Designing a minibinder against transcription elongation factor GreA

The target is transcription elongation factor GreA from the PVC group of bacteria, and the sequence shown may be a single domain of it.

Target sequence: MEFLTAEEKAQLEAKLAAAKAKRPEFSERIAEARALGDLKENAEYHAAREDQGMNEAEIRRLEEKLSNAKVVNQDHVPTDVVFLGATVKLREVDSGDEELYRLVGEATGSIHDEIVEVTATSPMGESLMKARVGETIRVDAPRGTIRFEIIEIV

Starting minibinder, the first parent: NKKLIKLLKKKIFVLEIELERAGKELKKEFKKEKKEAKKKDDDDDDDDDDDDEEDFEKEFDDWLNSDGFSPDRFRYRFLKKLKERFEKELKKLQ

The two are predicted to dock like this:
């Protein structure tokens, strides 16, 4: 069972619709590449098929995510409690390092913001869910237990 | 850029924790499927079920990437590729 915010669900639904809307475009590219003959279109045909395959894989992934996800509502969560969608400042106790972490239903992989995404289904995400500001959470990692103090919810 | 290096290391660290749990669960699933496939084979093929761990890991990787329908496998592959992307970016900075 996976959790999404309503906003995350809407974003995934929009991505799914956009990917489905591209299907005719790929079919047309493939048909045009085949019509021009072997020597001129071998690279274009293979590129078009690869792009189509990637798009269909994304459609399948999104449909699976959406069909298996439960949407959760944050409207009544206390402001000092970590819940799905929250961005929190955590201090790693042993090092003193502070970073921003966001508890997400699906990782986006963004490298442009200074936020570390933590999925709610991960061990760290489970420890963060419903924890309060001021608590110290423990996360079991391959090198041992790591402790994080919840400094604030941004 | 030292801040970006630290940030990437934290992103990789978080992914490693998630992948460790997800990988263990998927390996249990794979072992169950492998056992069910052997159950249907009546030939006494006692060649060896004592494969070394390198053969298991290869078989597991092949299973992960097979056409089989599994949201957990899709998610695991996605997270693994994301970690690899962050590792490549980290190497560029070091």
């Amino acid at each position: 069972m996976e959790f999404l915010t309503a906003e995350e669900k809407a974003q995934l639904e929009a991505k799914l619709a956009a990917a489905k809307a591209k299907r005719p475009e790929f079919s047309e590219r493939i048909a045009e590449a085949r019509a021009l003959g072997d020597l001129k279109e071998n690279a274009e045909y293979h590129a078009a098929r690869e792009d189509q395959g990637m798009n269909e894989a994304e459609i399948r992934r999104l449909e699976e995510k959406l069909s298996n996800a439960k949407v959760v509502n944050q409207d009544h969560v206390p402001t000092d409690v970590v819940f799905l969608g929250a961005t929190v400042k955590l201090r790693e106790v042993d090092s003193g390092d502070e970073e921003l972490y966001r508890l997400v239903g699906e990782a986006t992989g963004s490298i442009h913001d200074e936020i570390v995404e933590v999925t709610a289904t991960s061990p760290m995400g489970e420890s963060l869910m419903k924890a309060r500001v001021g608590e110290t959470i423990r996360v079991d990692a391959p090198r041992g237990t790591i402790r994080f103090e919840i400094i604030e919810i941004v | 850029n030292k801040k970006l290096i630290k940030l990437l290391k934290k992103k990789i660290f978080v992914l490693e924790i998630e992948l460790e749990r997800a990988g263990k669960e998927l390996k249990k699933e794979f072992k169950k499927e492998k056992k069910e496939a052997k159950k249907k084979d009546d030939d006494d093929d006692d060649d060896d079920d004592d494969d070394d761990e390198e053969d298991f890991e290869k078989e597991f990787d092949d299973w992960l990437n097979s056409d089989g329908f599994s949201p957990d496998r899709f998610r695991y592959r996605f997270l693994k590729k994301l970690k690899e992307r962050f590792e490549k970016e980290l190497k560029k900075l070091q």

Every structure described here is a model and every verdict on binding is a prediction computed from a modelled interface; nothing has been measured.

The first mutant carries glutamate 18 to lysine, in helix 1 of the binder. It is inferior to the parent by the score, so the parent stays. In the parent, Glu18 hydrogen-bonds to the target's Thr119 and rests against Thr119 and Ser122. Lys18 keeps the hydrogen bond and the contact with Ser122 but no longer lies against Thr119. Little contact is lost, so the reversal of charge may be what this spot tolerates poorly, though the contacts alone don't prove it.

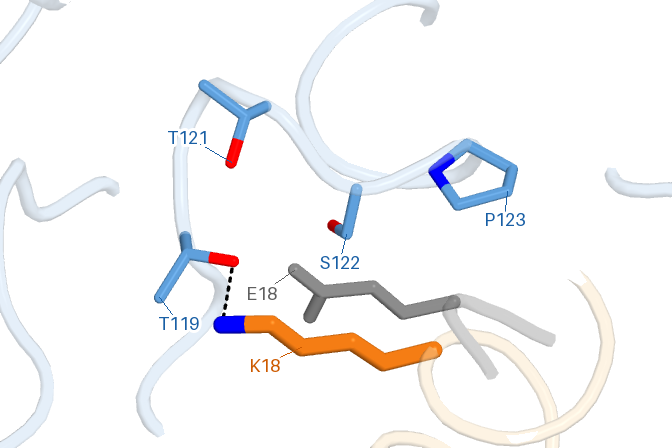
Glutamate 18 to lysine in close-up, with the old side chain gray, the new one orange and the target's Thr119, Thr121, Ser122 and Pro123 blue. Here and below, any dashes link polar atoms that lie close in one sampled model; only those that persist from model to model count as bonds in the text.

The second mutant combines lysine 6 to phenylalanine, in helix 1, with leucine 79 to proline, in helix 3. Predicted affinity decreases sharply, and the parent is kept. Lys6 forms a salt bridge with the target's Asp97 and lies along it; Leu79 has no lasting contact with the target. With both mutations the model no longer settles on a trustworthy arrangement, so the new contacts can't be read. Phenylalanine gives up the charge that pairs with Asp97, and proline tends to break helices. Either could be responsible, and this mutant can't separate them.

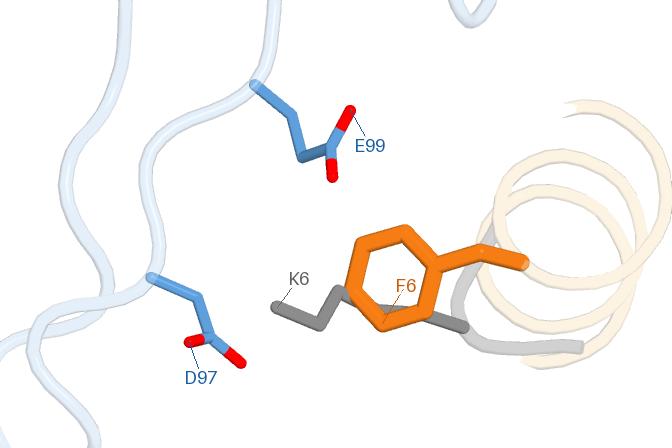
Lysine 6 to phenylalanine, drawn with the target's Asp97 and Glu99.

Next comes arginine 21 to leucine, near the end of helix 1. This mutation is expected to hurt binding, and the parent is retained. Arg21 does several jobs in the parent: its side chain hydrogen-bonds to the backbone of the target's Thr121, it forms a salt bridge with Glu126, and it rests on Pro123. Leu21 keeps only the contact with Pro123. The likely reason for the loss is that leucine, having no charge and no polar group, can replace neither the salt bridge nor the hydrogen bond.

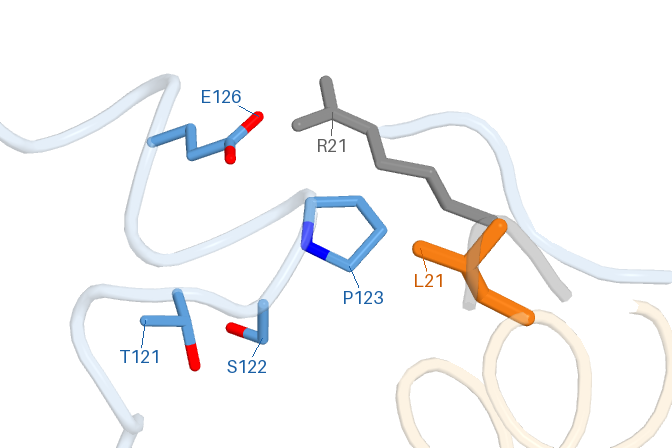
Arginine 21 to leucine, with the target's Thr121, Ser122, Pro123 and Glu126.

The fourth mutant returns to position 18 with glutamate 18 to leucine, paired with phenylalanine 69 to isoleucine in the loop before helix 3. Predicted binding is essentially unchanged, and the parent stays. Leu18 still touches the target's Ser122 but loses the hydrogen bond and the contact with Thr119. Ile69 makes only a faint contact with Arg60, where Phe69 rested firmly. Elsewhere, the binder's Arg75 gains a salt bridge with the target's Glu106 while coming close to the like-charged Arg61. That new salt bridge may offset part of what is lost, but the two mutations can't be judged separately.

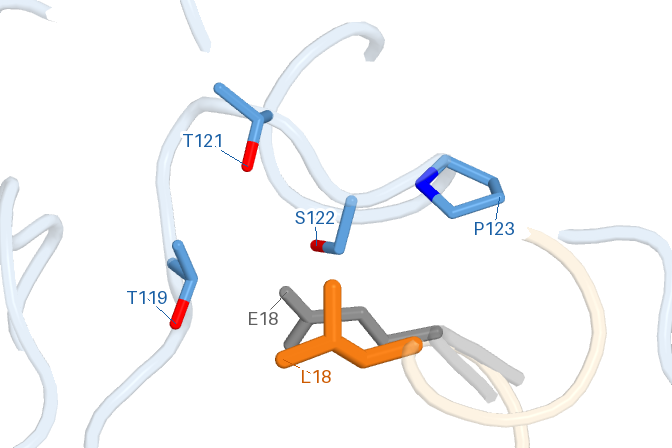
Glutamate 18 to leucine, beside the target's Thr119, Thr121, Ser122 and Pro123.

Proline 71 to tryptophan changes a residue in helix 3 of the binder. Predicted affinity is far lower than the parent's, and the mutation is dropped. Pro71 is a compact side chain resting against the target's Glu64. With tryptophan there, the modelled complex loses its definition, and no reliable contacts can be described. Size is the plainest suspect: tryptophan is much bulkier than proline and may not fit in the space available.

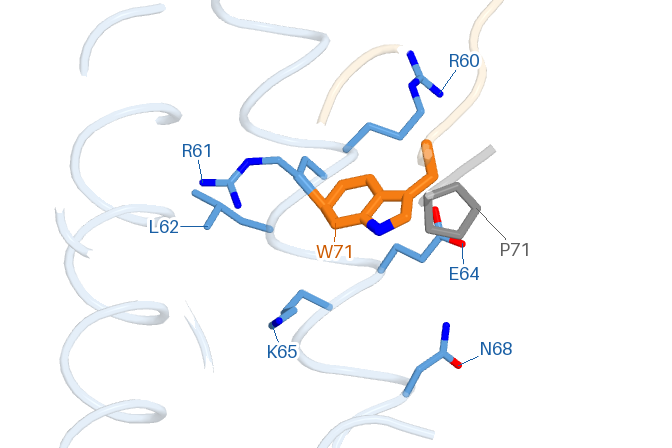
Proline 71 to tryptophan, with the target's Arg60, Arg61, Leu62, Glu64, Lys65 and Asn68.

The sixth mutant makes two changes in helix 1, phenylalanine 13 to serine and glutamate 18 to tryptophan. It is inferior to the parent by the score and isn't carried forward. Phe13 lies against the target's Ala141, Ile146 and Phe148, whereas Ser13 only grazes Ile146. Trp18 still covers Thr119 and Ser122 but loses the hydrogen bond to Thr119. Arg75 picks up a salt bridge with the target's Glu2, evidently without making up the difference. The small serine leaves much of the Phe13 contact unfilled, which may contribute, but the tryptophan could be at fault as well.

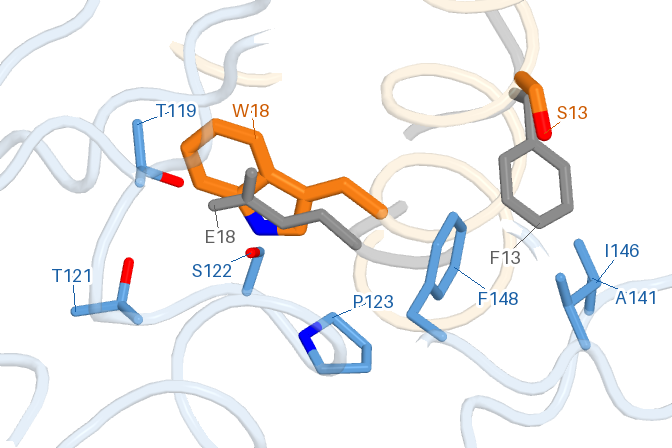
Phenylalanine 13 to serine and glutamate 18 to tryptophan, with the target's Thr119, Thr121, Ser122, Pro123, Ala141, Ile146 and Phe148.

Two more helix 1 residues change together in the next mutant: valine 14 to tyrosine and glutamate 20 to phenylalanine. The pair is expected to hurt binding badly, so the parent remains. Val14 sits against the target's Tyr101, Val116 and Val118, a largely hydrophobic patch, while Glu20 lies against Pro142. The mutant gives no dependable arrangement from which to read new contacts. Tyrosine is much larger than valine and may be too big for this patch, but the change at position 20 could also be to blame.

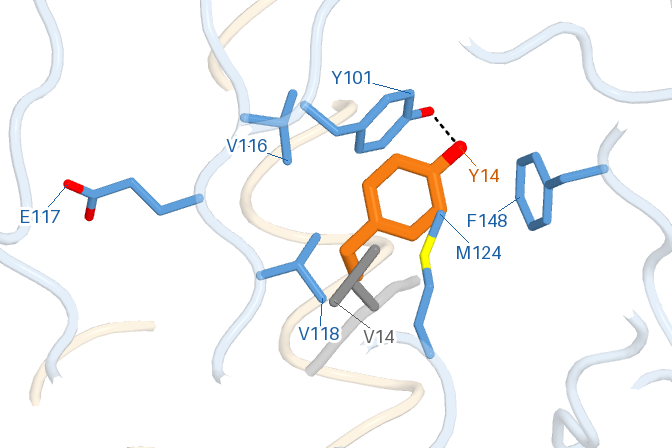
Valine 14 to tyrosine, facing the target's Tyr101, Val116, Glu117, Val118, Met124 and Phe148.

The eighth mutant has valine 14 to leucine, plus aspartate 67 to glutamate in a loop. Predicted binding is about the same, and the parent is kept. Leu14 stays against the target's Tyr101 but exchanges Val116 and Val118 for Met124. Position 67 has no lasting contact with the target before or after. Elsewhere, the binder's Phe78 gains a contact with Arg61 and its Phe13 loses one with Phe148. Leucine is hydrophobic like valine and only slightly larger, which fits the small effect.

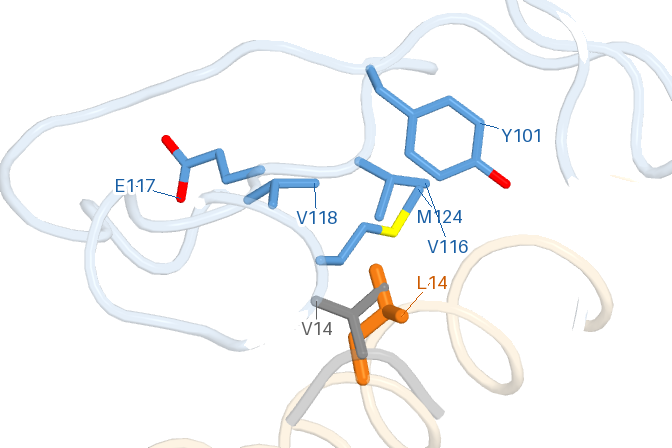
Valine 14 to leucine, with the target's Tyr101, Val116, Glu117, Val118 and Met124.

Phenylalanine 69 to tryptophan then alters the loop residue on its own. Predicted affinity is nearly the same as the parent's, and the mutation isn't adopted. Trp69 keeps the contact with the target's Arg60 and adds one with Ala57. Lys11, in helix 1, also gains a salt bridge with the target's Asp113. These additions look favorable on paper, yet the prediction barely moves, and the contacts don't explain why. One aromatic side chain simply seems to do about as well as the other here.

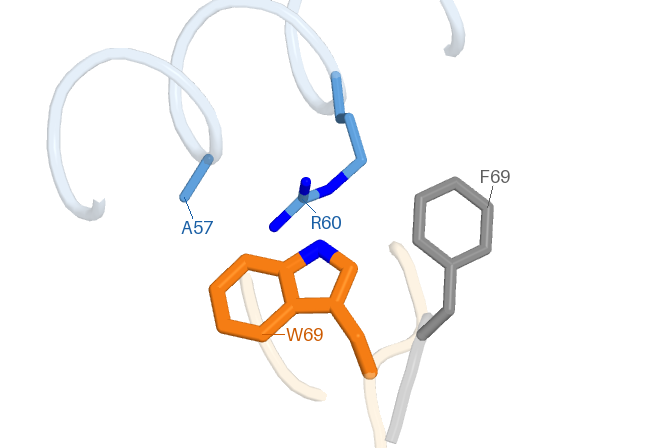
Phenylalanine 69 to tryptophan, with the old binder laid onto the new pose and the target's Ala57 and Arg60 shown.

The tenth mutant is phenylalanine 13 to glutamine, in helix 1. Predicted binding is improved, and this mutant becomes the new parent. Gln13 keeps the contact with the target's Ile146 but gives up those with Ala141 and Phe148. At the same time the binder's Glu16 forms a salt bridge with the target's Arg143. So the prediction rises even though position 13 itself touches less. One reading is that a polar side chain suits this spot provided it is long enough to reach Ile146, which the shorter serine hardly does.

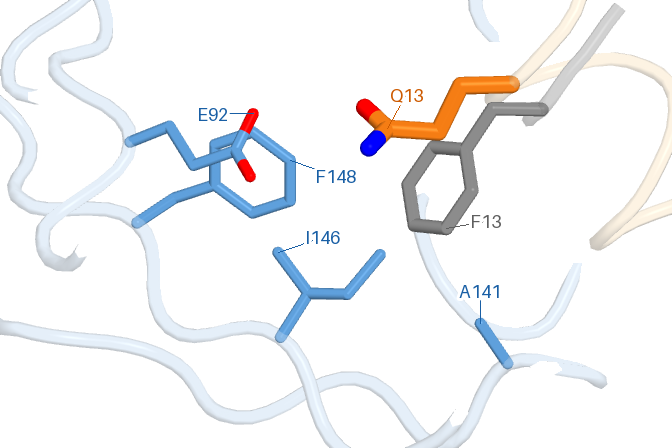
Phenylalanine 13 to glutamine, with the target's Glu92, Ala141, Ile146 and Phe148.

On the Gln13 parent, the next mutant joins valine 14 to alanine, in helix 1, with aspartate 49 to alanine, in a loop. Predicted binding is practically unchanged, and the Gln13 parent stays. Ala14 makes only light contact with the target's Val116 and Glu117, losing Tyr101 and Val118. Asp49 has no steady contact with the target, and neither does its replacement. Nearby, the binder's Lys10 reaches Glu99 and its Ile17 reaches Met124. These gains may compensate for the smaller side chain at position 14.

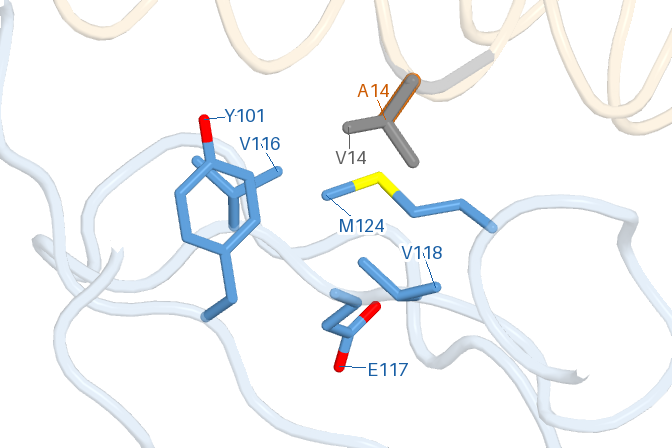
Valine 14 to alanine, with the target's Tyr101, Val116, Glu117, Val118 and Met124.

The twelfth mutant changes helix 3 twice, with proline 71 to valine and phenylalanine 86 to histidine. Its predicted affinity is about equal to the parent's, so nothing is carried forward. Val71 keeps the contact with the target's Glu64. His86 touches Ile111 only lightly, where Phe86 rested on it. The hydrogen bond from the side chain of Lys11 to the backbone of the target's Ile115 also disappears. Valine is close to proline in size, which may be why position 71 accepts it.

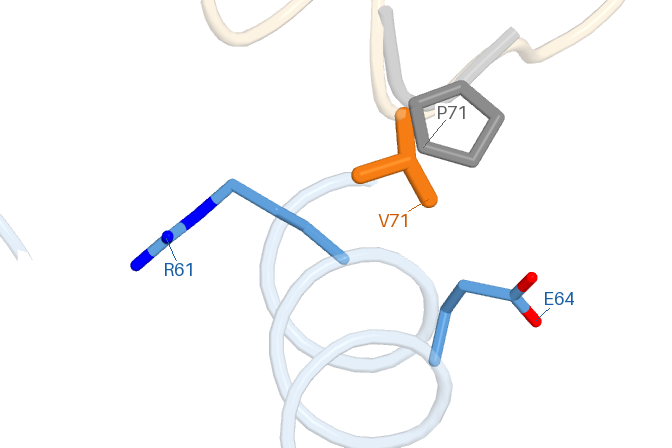
Proline 71 to valine in the double mutant, near the target's Arg61 and Glu64.

Proline 71 to valine is then made alone. Predicted binding again stays level, and the parent keeps its proline. Val71 touches the target's Arg61 as well as Glu64, while Glu18, far along the chain in helix 1, loses its contact with Thr119. The result supports the view that a modest side chain is acceptable at position 71, where the much larger tryptophan is predicted to be so costly.

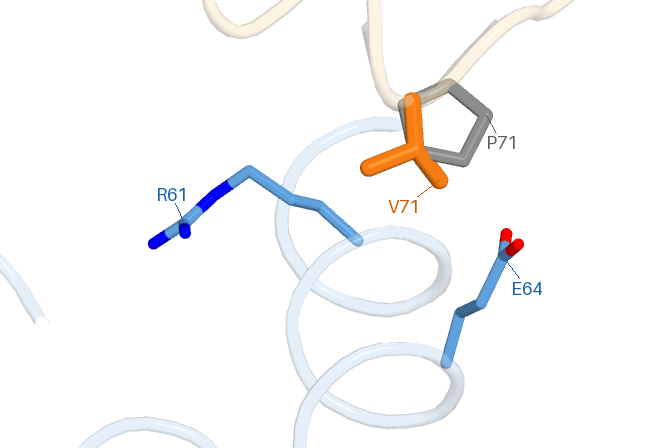
Proline 71 to valine as a single mutation, near the target's Arg61 and Glu64.

Glutamate 54 to proline falls in helix 2 of the binder. Predicted affinity hardly changes, and the parent is retained. Neither Glu54 nor Pro54 has any lasting contact with the target, so the interface offers no direct reason for an effect. Proline is usually a risk inside a helix, but here the prediction shows no clear penalty.

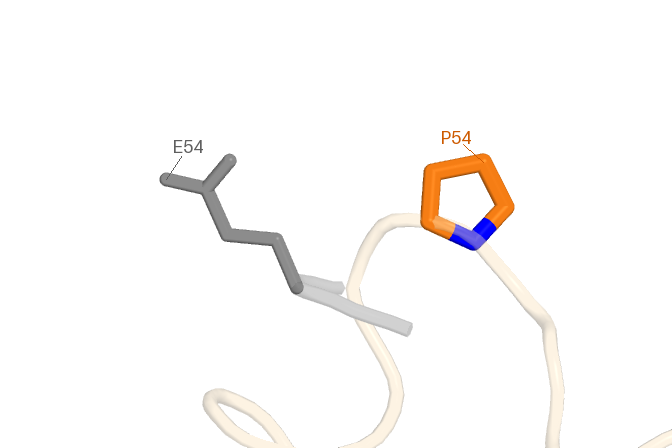
Glutamate 54 to proline, with the old binder laid onto the new pose and no target residue close enough to be drawn.

The fifteenth mutant pairs asparagine 65 to arginine, in helix 2, with phenylalanine 78 to glutamine, in helix 3. It is superior to the parent by the score, and both mutations are carried forward. Phe78 only brushes the target's Ala107 and Thr108, whereas Gln78 hydrogen-bonds to Glu58 and Arg61. Position 65 has no steady contact in either version. Phe69 also gains a contact with Glu56, and Pro71 gains contacts with Arg60 and Arg61. A polar side chain beside charged residues plausibly accounts for some of the improvement, but the arginine's share is unknown because the mutations aren't tested apart.

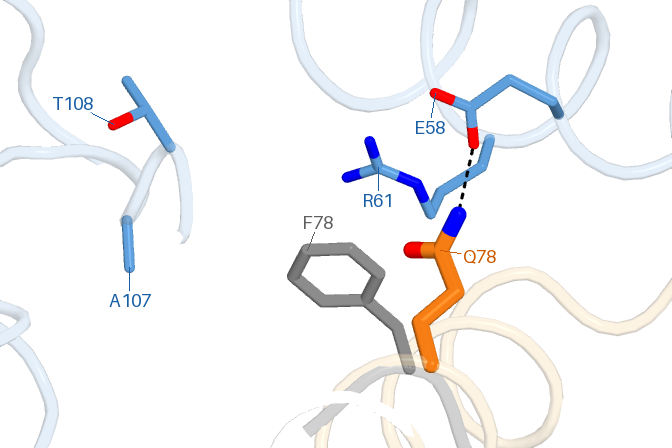
Phenylalanine 78 to glutamine, with the target's Glu58, Arg61, Ala107 and Thr108.

On this new parent, lysine 3 to leucine changes the start of helix 1. Predicted binding is unchanged within the noise of the comparison, and Lys3 is kept. Lys3 forms a salt bridge with the target's Glu114; Leu3 has no steady contact with the target at all. Leucine can't replace the charge pairing, yet its loss scarcely registers, which suggests that this salt bridge contributes little to the prediction.

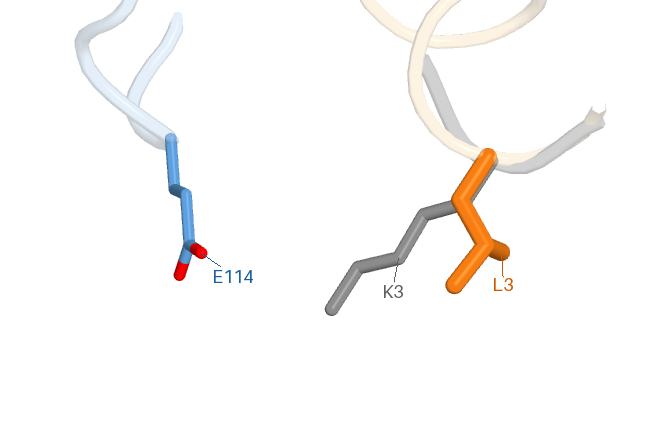
Lysine 3 to leucine, with the target's Glu114.

The last mutant is phenylalanine 86 to histidine, in helix 3, now without a partner. Predicted affinity is close to the parent's, and the phenylalanine stays. His86 still rests on the target's Ile111. Glu89 loses its contact with that same residue, and Lys11 loses its hydrogen bond to the backbone of Ile115. Both side chains are aromatic rings, which may be why the exchange is tolerated, as it also is alongside valine 71.

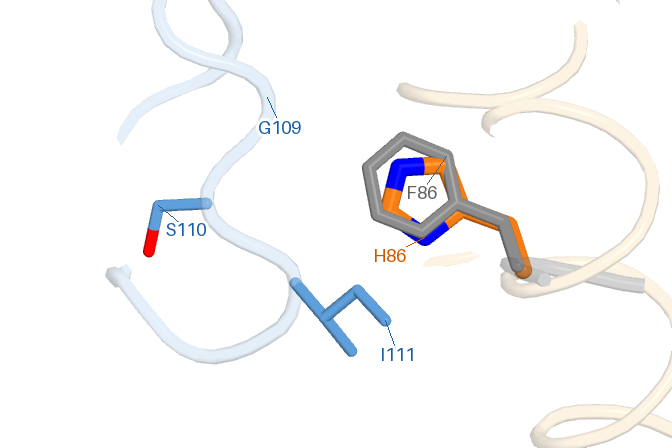
Phenylalanine 86 to histidine, with the target's Gly109, Ser110 and Ile111.

The best design is therefore the parent of these last two mutants. It differs from the start by glutamine 13, arginine 65 and glutamine 78, and its predicted binding is far better than the starting design's.

Final minibinder: NKKLIKLLKKKIQVLEIELERAGKELKKEFKKEKKEAKKKDDDDDDDDDDDDEEDFEKEFDDWLRSDGFSPDRFRYRQLKKLKERFEKELKKLQ

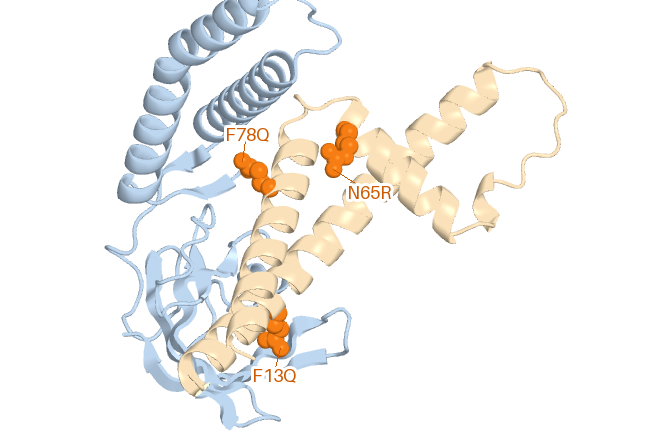
The whole final complex, with the target pale blue, the binder pale orange and the side chains that differ from the start shown as orange spheres.

For this target, the predictions favor a binder whose helix 1 combines charged and hydrophobic side chains, with helix 3 and the loop before it completing the interface. Arg21 has the clearest support among the charged positions: it meets Glu126, Pro123 and the backbone of Thr121, and leucine is predicted to be worse. Lys6 and Lys10 pair with the target's acidic Asp97 and Glu92 in the model, so positive charge looks sensible there, although the only mutation at Lys6 comes with a proline in helix 3 and Lys10 is never changed. Lys3 appears optional.

Position 14 faces a hydrophobic patch and accepts valine, leucine or alanine with little predicted change, each of the latter two tested beside a second mutation. Tyrosine there is best avoided, with the caution that it is tried only together with phenylalanine 20. At position 13, glutamine is favored over phenylalanine; serine looks poor, but only in company with tryptophan 18. At position 18, lysine is the one to avoid, while leucine holds level in a double mutant.

In the second half of the binder, position 71 calls for something compact: proline or valine, not tryptophan. Position 69 suits an aromatic side chain, and isoleucine may also serve. Position 86 accepts phenylalanine or histidine against Ile111. Glutamine 78, near Glu58 and Arg61, is a promising polar choice, with its credit still shared with arginine 65. The broader lesson is to match charge and size to the neighboring target residues, and not to assume that more contact, or more hydrophobic surface, will raise the predicted affinity.